Mutating an antibody Fv against a Paenibacillus spore coat protein

Target, spore coat protein from Paenibacillus: MDCDQNGQECGVTPEETKALLEQYLEDETEMLRSYTILAERIHHDNGLKTRLYNFAEGNAKRSKQLQEELEKYE

Starting Fv, with VH and VL each numbered sequentially: VH: QVQLVQSGAEVRKPGASVTVSCKTSGYTFTSHDMVWVRQAPGQGLEWMGVIFVRFDYAYFAQKFKGRVTLTRDTSTSTVFMELSSLRSDDTAIYYCARDASEDIGNPGSQVLDFWGQGTLVTVSS VL: DIVMTQSPLSLPVTPGEAASISCRSSQSLVKRNGYNVLDWYLQKPGQSPQLLIYLASNRDTGVPHRFSGSGSGTEFTLKISRVEAEDVGVYYCMQSGNKPTFGQGTKVEIK

Computed backbone of the complex, before any changes:
Amino acid sequence: MDCDQNGQECGVTPEETKALLEQYLEDETEMLRSYTILAERIHHDNGLKTRLYNFAEGNAKRSKQLQEELEKYE
Amino acid sequence: QVQLVQSGAEVRKPGASVTVSCKTSGYTFTSHDMVWVRQAPGQGLEWMGVIFVRFDYAYFAQKFKGRVTLTRDTSTSTVFMELSSLRSDDTAIYYCARDASEDIGNPGSQVLDFWGQGTLVTVSS
Amino acid sequence: DIVMTQSPLSLPVTPGEAASISCRSSQSLVKRNGYNVLDWYLQKPGQSPQLLIYLASNRDTGVPHRFSGSGSGTEFTLKISRVEAEDVGVYYCMQSGNKPTFGQGTKVEIK
């Protein structure tokens, strides 16, 4: 955390931002796999199966967006 | 029976692009992701990237970012790997390999249970 | 990136002998669920790689029982109890996490 001693709000540096976004991308990708594998194994609750696939689709969309943001730091 | 059949050998000049296809059969295409691995002559195996076939999302080894694109066509059950800005050290056999996914059931792993026959891409001036 | 180091890199064997290949990772391969994301592949001469062992110790379908995998964390071993002529080729370990990496390969050949 980078804090400005002259009364400005605390913030994050570009280096810290990049590191956090990289961590979030790994987390999103791991959850994508987790939801997908569970959804494919559910045979007793079609509603939950569909919801888990929707969660995985959300992970994929956010992963693409995070990749786009991270390209700005390369 | 699971089969991964790749397109034929390619010859390119430096700076060009190449696309290798991987046509699948014998399983539900969207239930398994596809990995690409290459092997330079006389060298070991090198993971390039993966495409999540259901969601058309892909990510890559750092050295290939910006040069490799993975896509798929669900109507033909085919995955495509395009490598651009080719260099002579991109000469290699390129493999598609299926992620076992639900068959093994371990999130966070890429167990490669079936492999294509390989496609030789030669980059020469 | 996780570095995978195999030893030996060359392993000449007499048919009927046991063989052992080690694989070391630069980071622990144990996932939260207790599994080790370490797999073994064999590439026979002129062929595509084929899966032998997944998640450290599980044989793939059709793999002979003379192949066994063991290890945890950062150190893993593939053993062949009695090498046969058909076992020649290059053996690779791979950490199979989010961005997989292969070991350098161990060439097993009949001497």
């Amino acid at each position: 955390m980078d804090c400005d001693q002259n009364g400005q709000e605390c913030g994050v540096t570009p280096e810290e931002t990049k590191a956090l976004l990289e961590q979030y991308l790994e987390d999103e990708t791991e959850m994508l796999r987790s939801y997908t594998i569970l959804a494919e194994r559910i045979h007793h609750d079609n509603g939950l199966k569909t919801r888990l696939y929707n969660f995985a689709e959300g992970n994929a969309k956010r992963s693409k967006q995070l990749q786009e943001e991270l390209e700005k730091y390369e | 029976q699971v089969q991964l059949v790749q397109s034929g050998a390619e010859v390119r000049k430096p700076g060009a692009s190449v696309t290798v296809s991987c046509k699948t059969s014998g399983y539900t295409f969207t239930s398994h992701d596809m990995v690409w691995v290459r092997q330079a002559p006389g060298q070991g195996l090198e993971w390039m990237g993966v495409i999540f076939v259901r969601f058309d999302y892909a990510y890559f080894a750092q050295k290939f970012k910006g040069r490799v694109t993975l896509t798929r066509d669900t109507s033909t059950s085919t995955v495509f790997m395009e490598l651009s800005s080719l260099r002579s050290d991109d000469t290699a056999i390129y493999y598609c390999a299926r992620d076992a996914s639900e068959d093994i059931g371990n999130p966070g792993s890429q167990v490669l249970d079936f492999w294509g026959q390989g496609t030789l891409v030669t980059v020469s001036s | 990136d996780i570095v995978m180091t195999q030893s030996p890199l060359s392993l000449p064997v007499t048919p009927g002998e046991a063989a052992s290949i080690s694989c070391r990772s630069s980071q622990s391969l144990v996932k939260r669920n207790g599994y080790n994301v370490l797999d073994w592949y064999l590439q026979k001469p002129g062929q595509s790689p084929q899966l032998l062992i997944y998640l450290a110790s599980n044989r793939d379908t059709g793999v002979p029982h003379r192949f066994s995998g063991s290890g945890s964390g950062t150190e893993f071993t593939l053993k062949i109890s009695r090498v046969e002529a058909e076992d020649v080729g290059v053996y690779y370990c791979m950490q199979s996490g989010n961005k997989p990496t292969f070991g350098q390969g161990t060439k097993v050949e009949i001497k």

All structures and binding outcomes here are computed predictions about the interface, and none has been checked by experiment.

Problem. The starting Fv is the template until a variant outranks it. In CDR-H2, VH F52 rests against target T29, L32 and R33, while VH Y57 hydrogen-bonds to target T29 and contacts L32, S63, K64 and Q67. What does VH F52→I/Y57→H do?

Solution. It ranks far worse, and the calculation cannot place the variant reliably. Shrinking both aromatic side chains probably removes useful packing, but their effects cannot be separated.

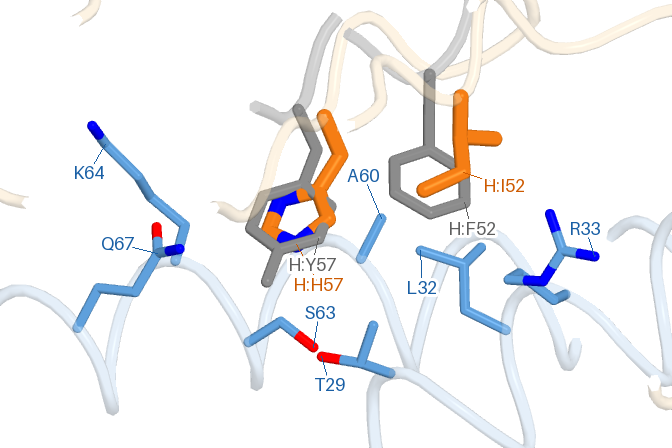
VH F52→I/Y57→H, with old side chains gray, new ones orange, and target residues, including T29, L32, R33 and K64, blue. Each close-up shows one of several predicted models, with close polar atoms joined by dashes; only those that persist from model to model count as bonds in the text.

Problem. VH R54 in CDR-H2 forms a salt bridge with target E40 and leans on target Y53. How does VH R54→Y fare?

Solution. Predicted binding is weaker. With no dependable model of the complex, either the lost charge or the added ring could be responsible.

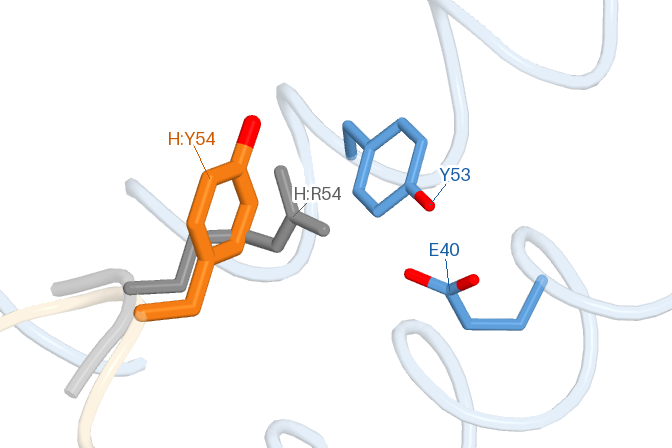
VH R54→Y beside target E40 and Y53.

Problem. VH A58 in CDR-H2 hydrogen-bonds through its backbone to target Q67. What follows from VH A58→Y?

Solution. The ranking hardly moves, so the template stays. The bond persists, as expected for a contact that does not use the side chain.

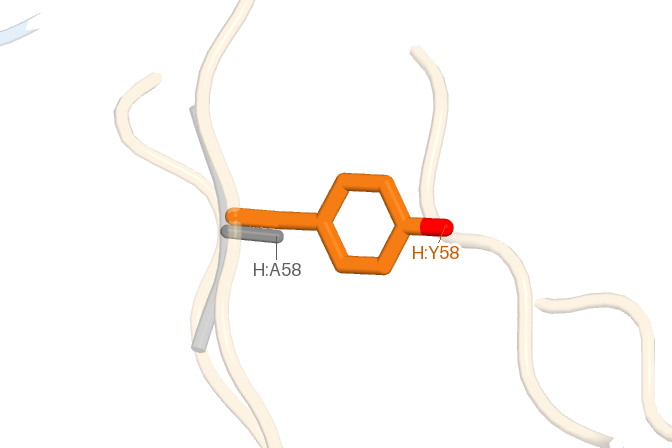
VH A58→Y, with no target residue near enough to draw.

Problem. VH V50 in CDR-H2 only grazes target R33. What is the effect of VH V50→D?

Solution. Predicted affinity is about the same, and valine is retained. The aspartate forms a salt bridge with target R33, and VH Y59, VH Q110 and VL N98 gain contacts. The cost of stripping water from the new charge may cancel these gains.

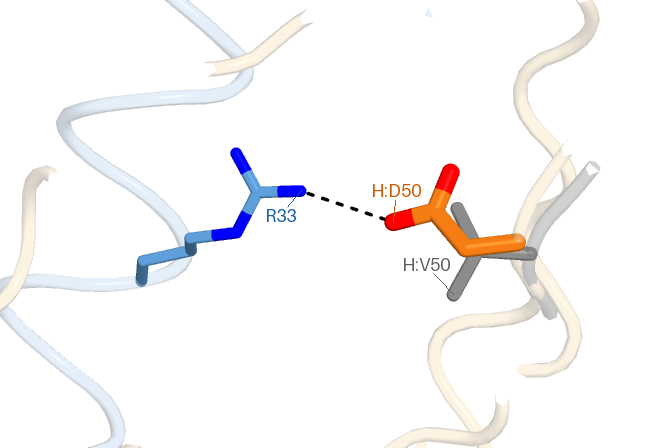
VH V50→D beside target R33.

Problem. VH R54 still pairs with target E40 and touches target Y53. How does VH R54→F compare?

Solution. It is disfavored by the calculation. Phenylalanine keeps the Y53 contact but loses the salt bridge, and VH F52 leaves target T29, although polar contacts appear elsewhere. Tyrosine also ranks worse, so an aromatic ring may fit poorly here.

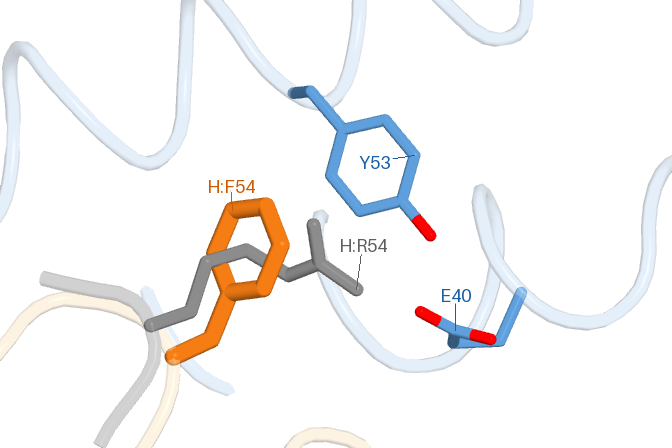
VH R54→F with target E40 and Y53.

Problem. VH S31 in CDR-H1 brushes target E40, and VH Y57 reaches from target T29 and L32 across to S63, K64 and Q67. What happens with VH S31→T/Y57→R?

Solution. Predicted affinity falls. Threonine remains peripheral, whereas arginine shifts to target A60 and K61, and VH D56 loses its backbone bond to target K64. Losing the tyrosine is the likelier cause, though neither mutation is tested alone.

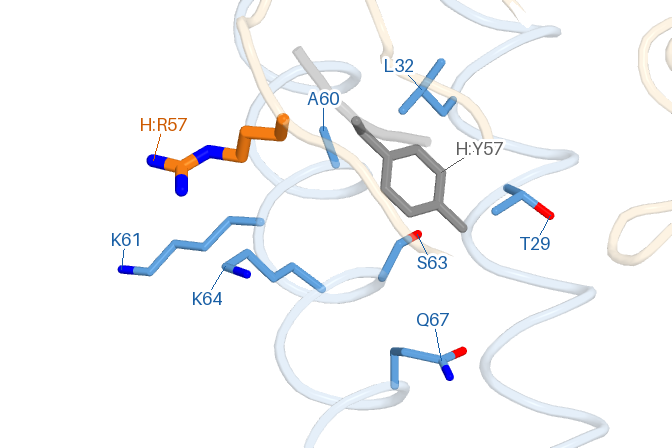
VH Y57→R among target T29, A60, K61, K64 and Q67.

Problem. VH F55 in CDR-H2 sits against target L32, A56, E57 and A60. What does VH F55→Y do?

Solution. Predicted binding is stronger, and this variant becomes the template. The ring keeps its neighbors and adds a hydrogen bond to target T36, while VH S101 and VH S109 gain bonds to target R33. The hydroxyl probably helps by finding a polar partner without sacrificing nonpolar packing.

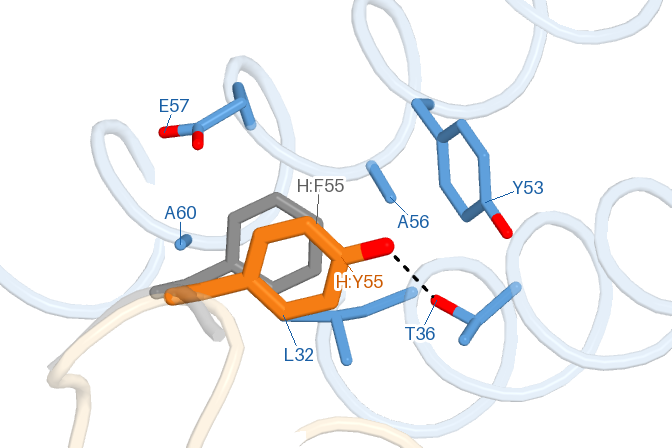
VH F55→Y among target L32, T36, A56, E57 and A60.

Problem. VH N106 in CDR-H3 lightly contacts target R33 and I37, while VL V37 in CDR-L1 has no consistent target contact. How does VH N106→T/VL V37→I rank?

Solution. It ranks far worse. Threonine only skims target I37, and isoleucine still has no stable partner on the target. Target R33 trades its bonds to VH D99 and VH S101 for one to VH Y59, and VH Y57 leaves target A60. These shifts do not readily explain so large a drop, which might instead reflect altered loop shape.

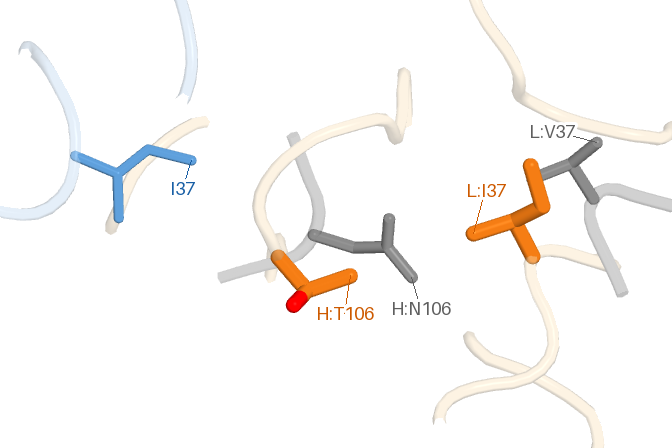
VH N106→T/VL V37→I with target I37.

Problem. In CDR-H3, VH A100 makes no lasting target contact, while VH E102 touches target I37 and bonds through its backbone to target R41. What comes of VH A100→S/E102→V?

Solution. The pair is favored by the calculation and joins the template. Serine stays off the target, while valine keeps the glutamate's contacts and also meets target E40. Removing a negative charge near E40 plausibly helps, but neither mutation can be credited alone. Target R33 again switches from VH D99 and VH S101 to VH Y59, so that exchange is unlikely to explain the previous variant's drop.

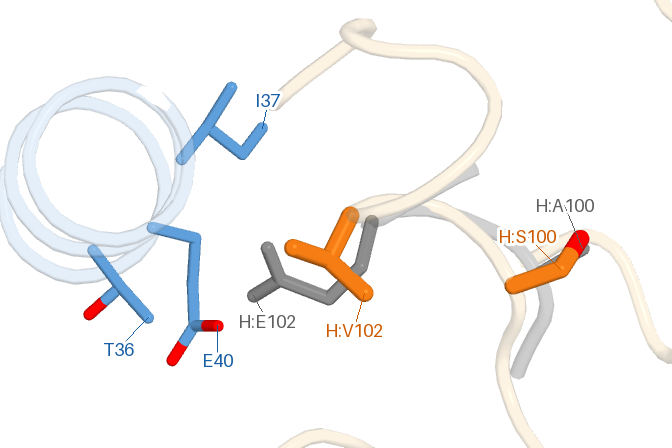
VH A100→S/E102→V near target T36, I37 and E40.

Problem. VH P107 in CDR-H3 lies against target R33, S34 and I37. What does VH P107→W change?

Solution. Predicted binding weakens. Tryptophan contacts target E30, R33 and S34 and makes a backbone bond to R33, but it gives up I37, and VH Y59 loses its bond to R33. Proline's rigidity may be what holds the loop in a suitable shape.

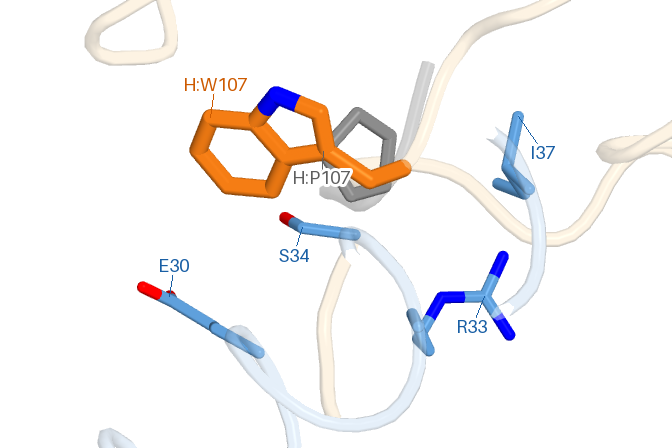
VH P107→W against target E30, R33, S34 and I37.

Problem. VH G108 in CDR-H3 just reaches target E30. How does VH G108→Y fare?

Solution. Predicted affinity rises, and the mutation is carried forward. Tyrosine lies against target E30, probably covering surface that glycine leaves open. That apparently outweighs the packing lost between VH Y55 and target T36 and between VH V102 and target I37.

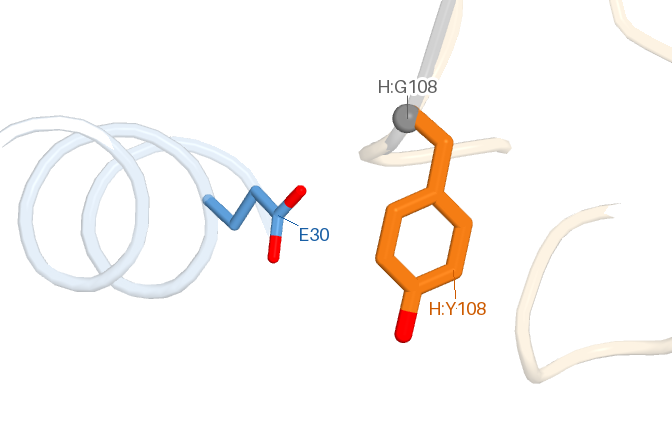
VH G108→Y beside target E30.

Problem. In this template, VH R54 retains its salt bridge to target E40 and its contact with target Y53. What follows from VH R54→L?

Solution. Predicted binding is essentially unchanged, and arginine stays. Leucine touches target Y53 without any salt bridge, so the charge seems dispensable here. This suggests that tyrosine and phenylalanine suffer from their shape, although they are tested on an earlier template.

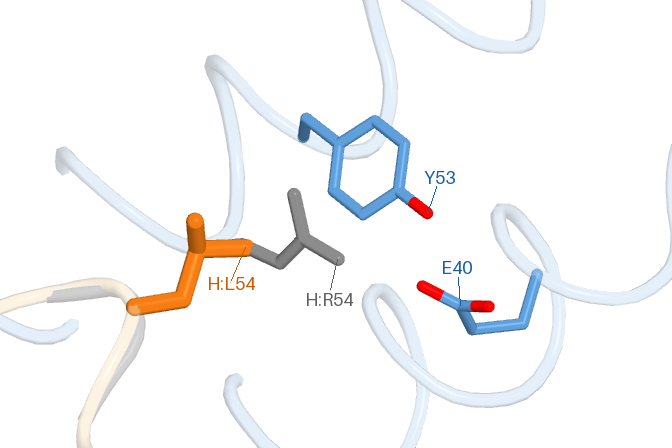
VH R54→L near target E40 and Y53.

Problem. VH Y57 now rests on target A60, S63 and K64, and VH Q110 in CDR-H3 contacts target R33. What is the effect of VH Y57→G/Q110→Y?

Solution. The variant ranks worse. The new tyrosine keeps the R33 contact, but glycine scarcely reaches target A60, and VH D56 loses its backbone bond to target K64. The missing ring at VH 57 is the likelier cause, though the pairing leaves this uncertain.

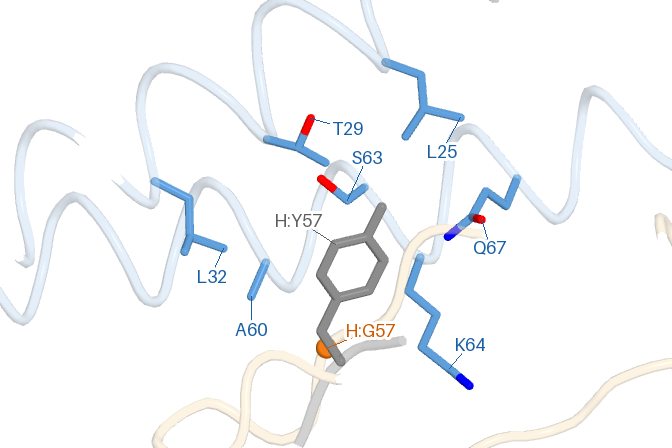
VH Y57→G with target residues including A60, S63 and K64.

Problem. In CDR-H2, VH Y55 hydrogen-bonds to target T36 amid L32, A56, E57 and A60, while VH Y59 touches target T29 and bonds to R33. What happens with VH Y55→H/Y59→F?

Solution. Predicted affinity falls. Histidine keeps the packing but bonds to target E57 instead of T36, phenylalanine moves to target L25, and VH D56 loses its bond to target K64. Either missing hydroxyl could account for the decline.

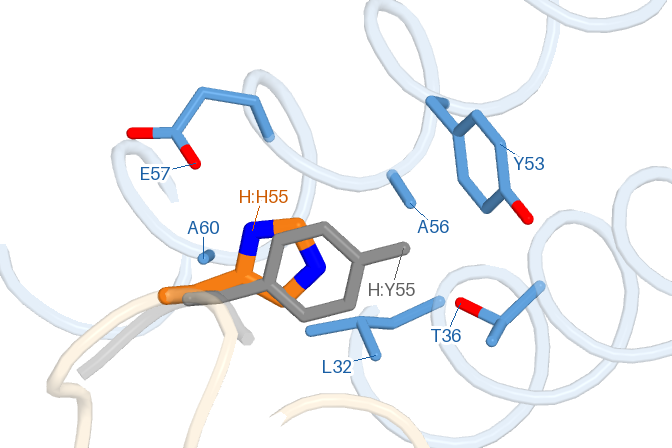
VH Y55→H among target L32, T36, A56, E57 and A60.

Problem. VH P107 still contacts target R33, S34 and I37, now with VH Y108 beside it. How does VH P107→W fare in this setting?

Solution. Predicted binding is far weaker. Tryptophan keeps those neighbors and hydrogen-bonds to target R33 and S34. Despite other gains, VH Y59 and VH Q110 lose contacts with target R33, and VL N98 leaves target E26. A bulky ring may distort the loop, especially next to tyrosine.

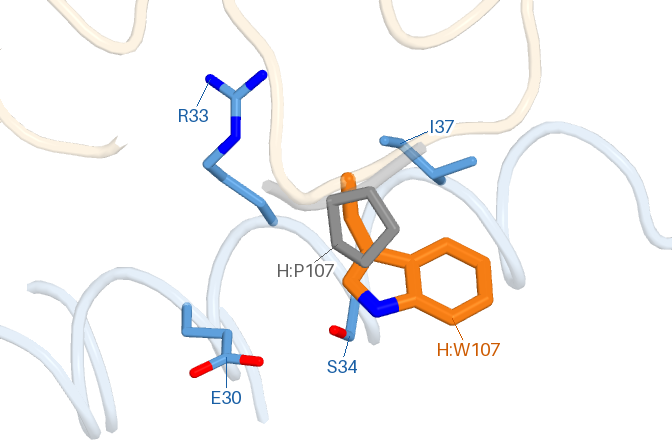
VH P107→W with target E30, R33, S34 and I37.

The best design carries VH F55→Y/A100→S/E102→V/G108→Y, ranks far better than the start, and has a confidently predicted interface.

Its sequence: VH: QVQLVQSGAEVRKPGASVTVSCKTSGYTFTSHDMVWVRQAPGQGLEWMGVIFVRYDYAYFAQKFKGRVTLTRDTSTSTVFMELSSLRSDDTAIYYCARDSSVDIGNPYSQVLDFWGQGTLVTVSS VL: DIVMTQSPLSLPVTPGEAASISCRSSQSLVKRNGYNVLDWYLQKPGQSPQLLIYLASNRDTGVPHRFSGSGSGTEFTLKISRVEAEDVGVYYCMQSGNKPTFGQGTKVEIK

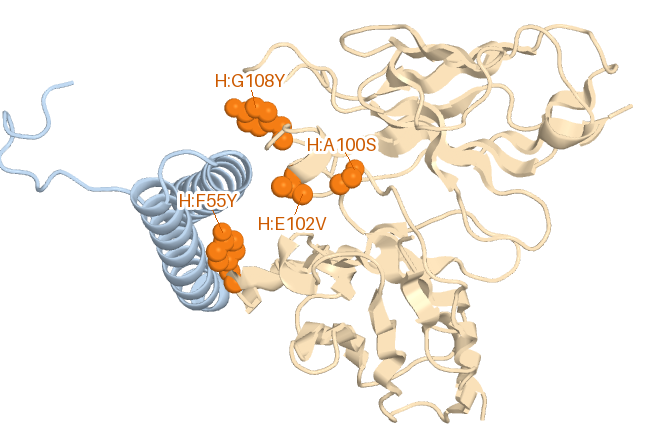
The whole final complex, with the target pale blue, the binder pale orange, and side chains that differ from the start as orange spheres.

The predictions favor a binder that grips this target's helices mainly through CDR-H2 and CDR-H3, with VL R32 pairing with target E30 and VL N98 touching target E26. In CDR-H2, they favor tyrosine at VH 55, which combines packing with a hydrogen bond to target T36. VH F52, Y57 and Y59 appear worth keeping, though that evidence comes from paired mutations. VH 54 accepts arginine or leucine against target Y53.

In CDR-H3, the predictions favor proline at VH 107, tyrosine at VH 108 against target E30, and valine at VH 102 near target E40, together with serine at VH 100. They disfavor aromatic rings at VH 54, tryptophan at VH 107, and the combination VH N106→T/VL V37→I. Extra salt bridges or hydrogen bonds around target R33 do not by themselves raise predicted affinity.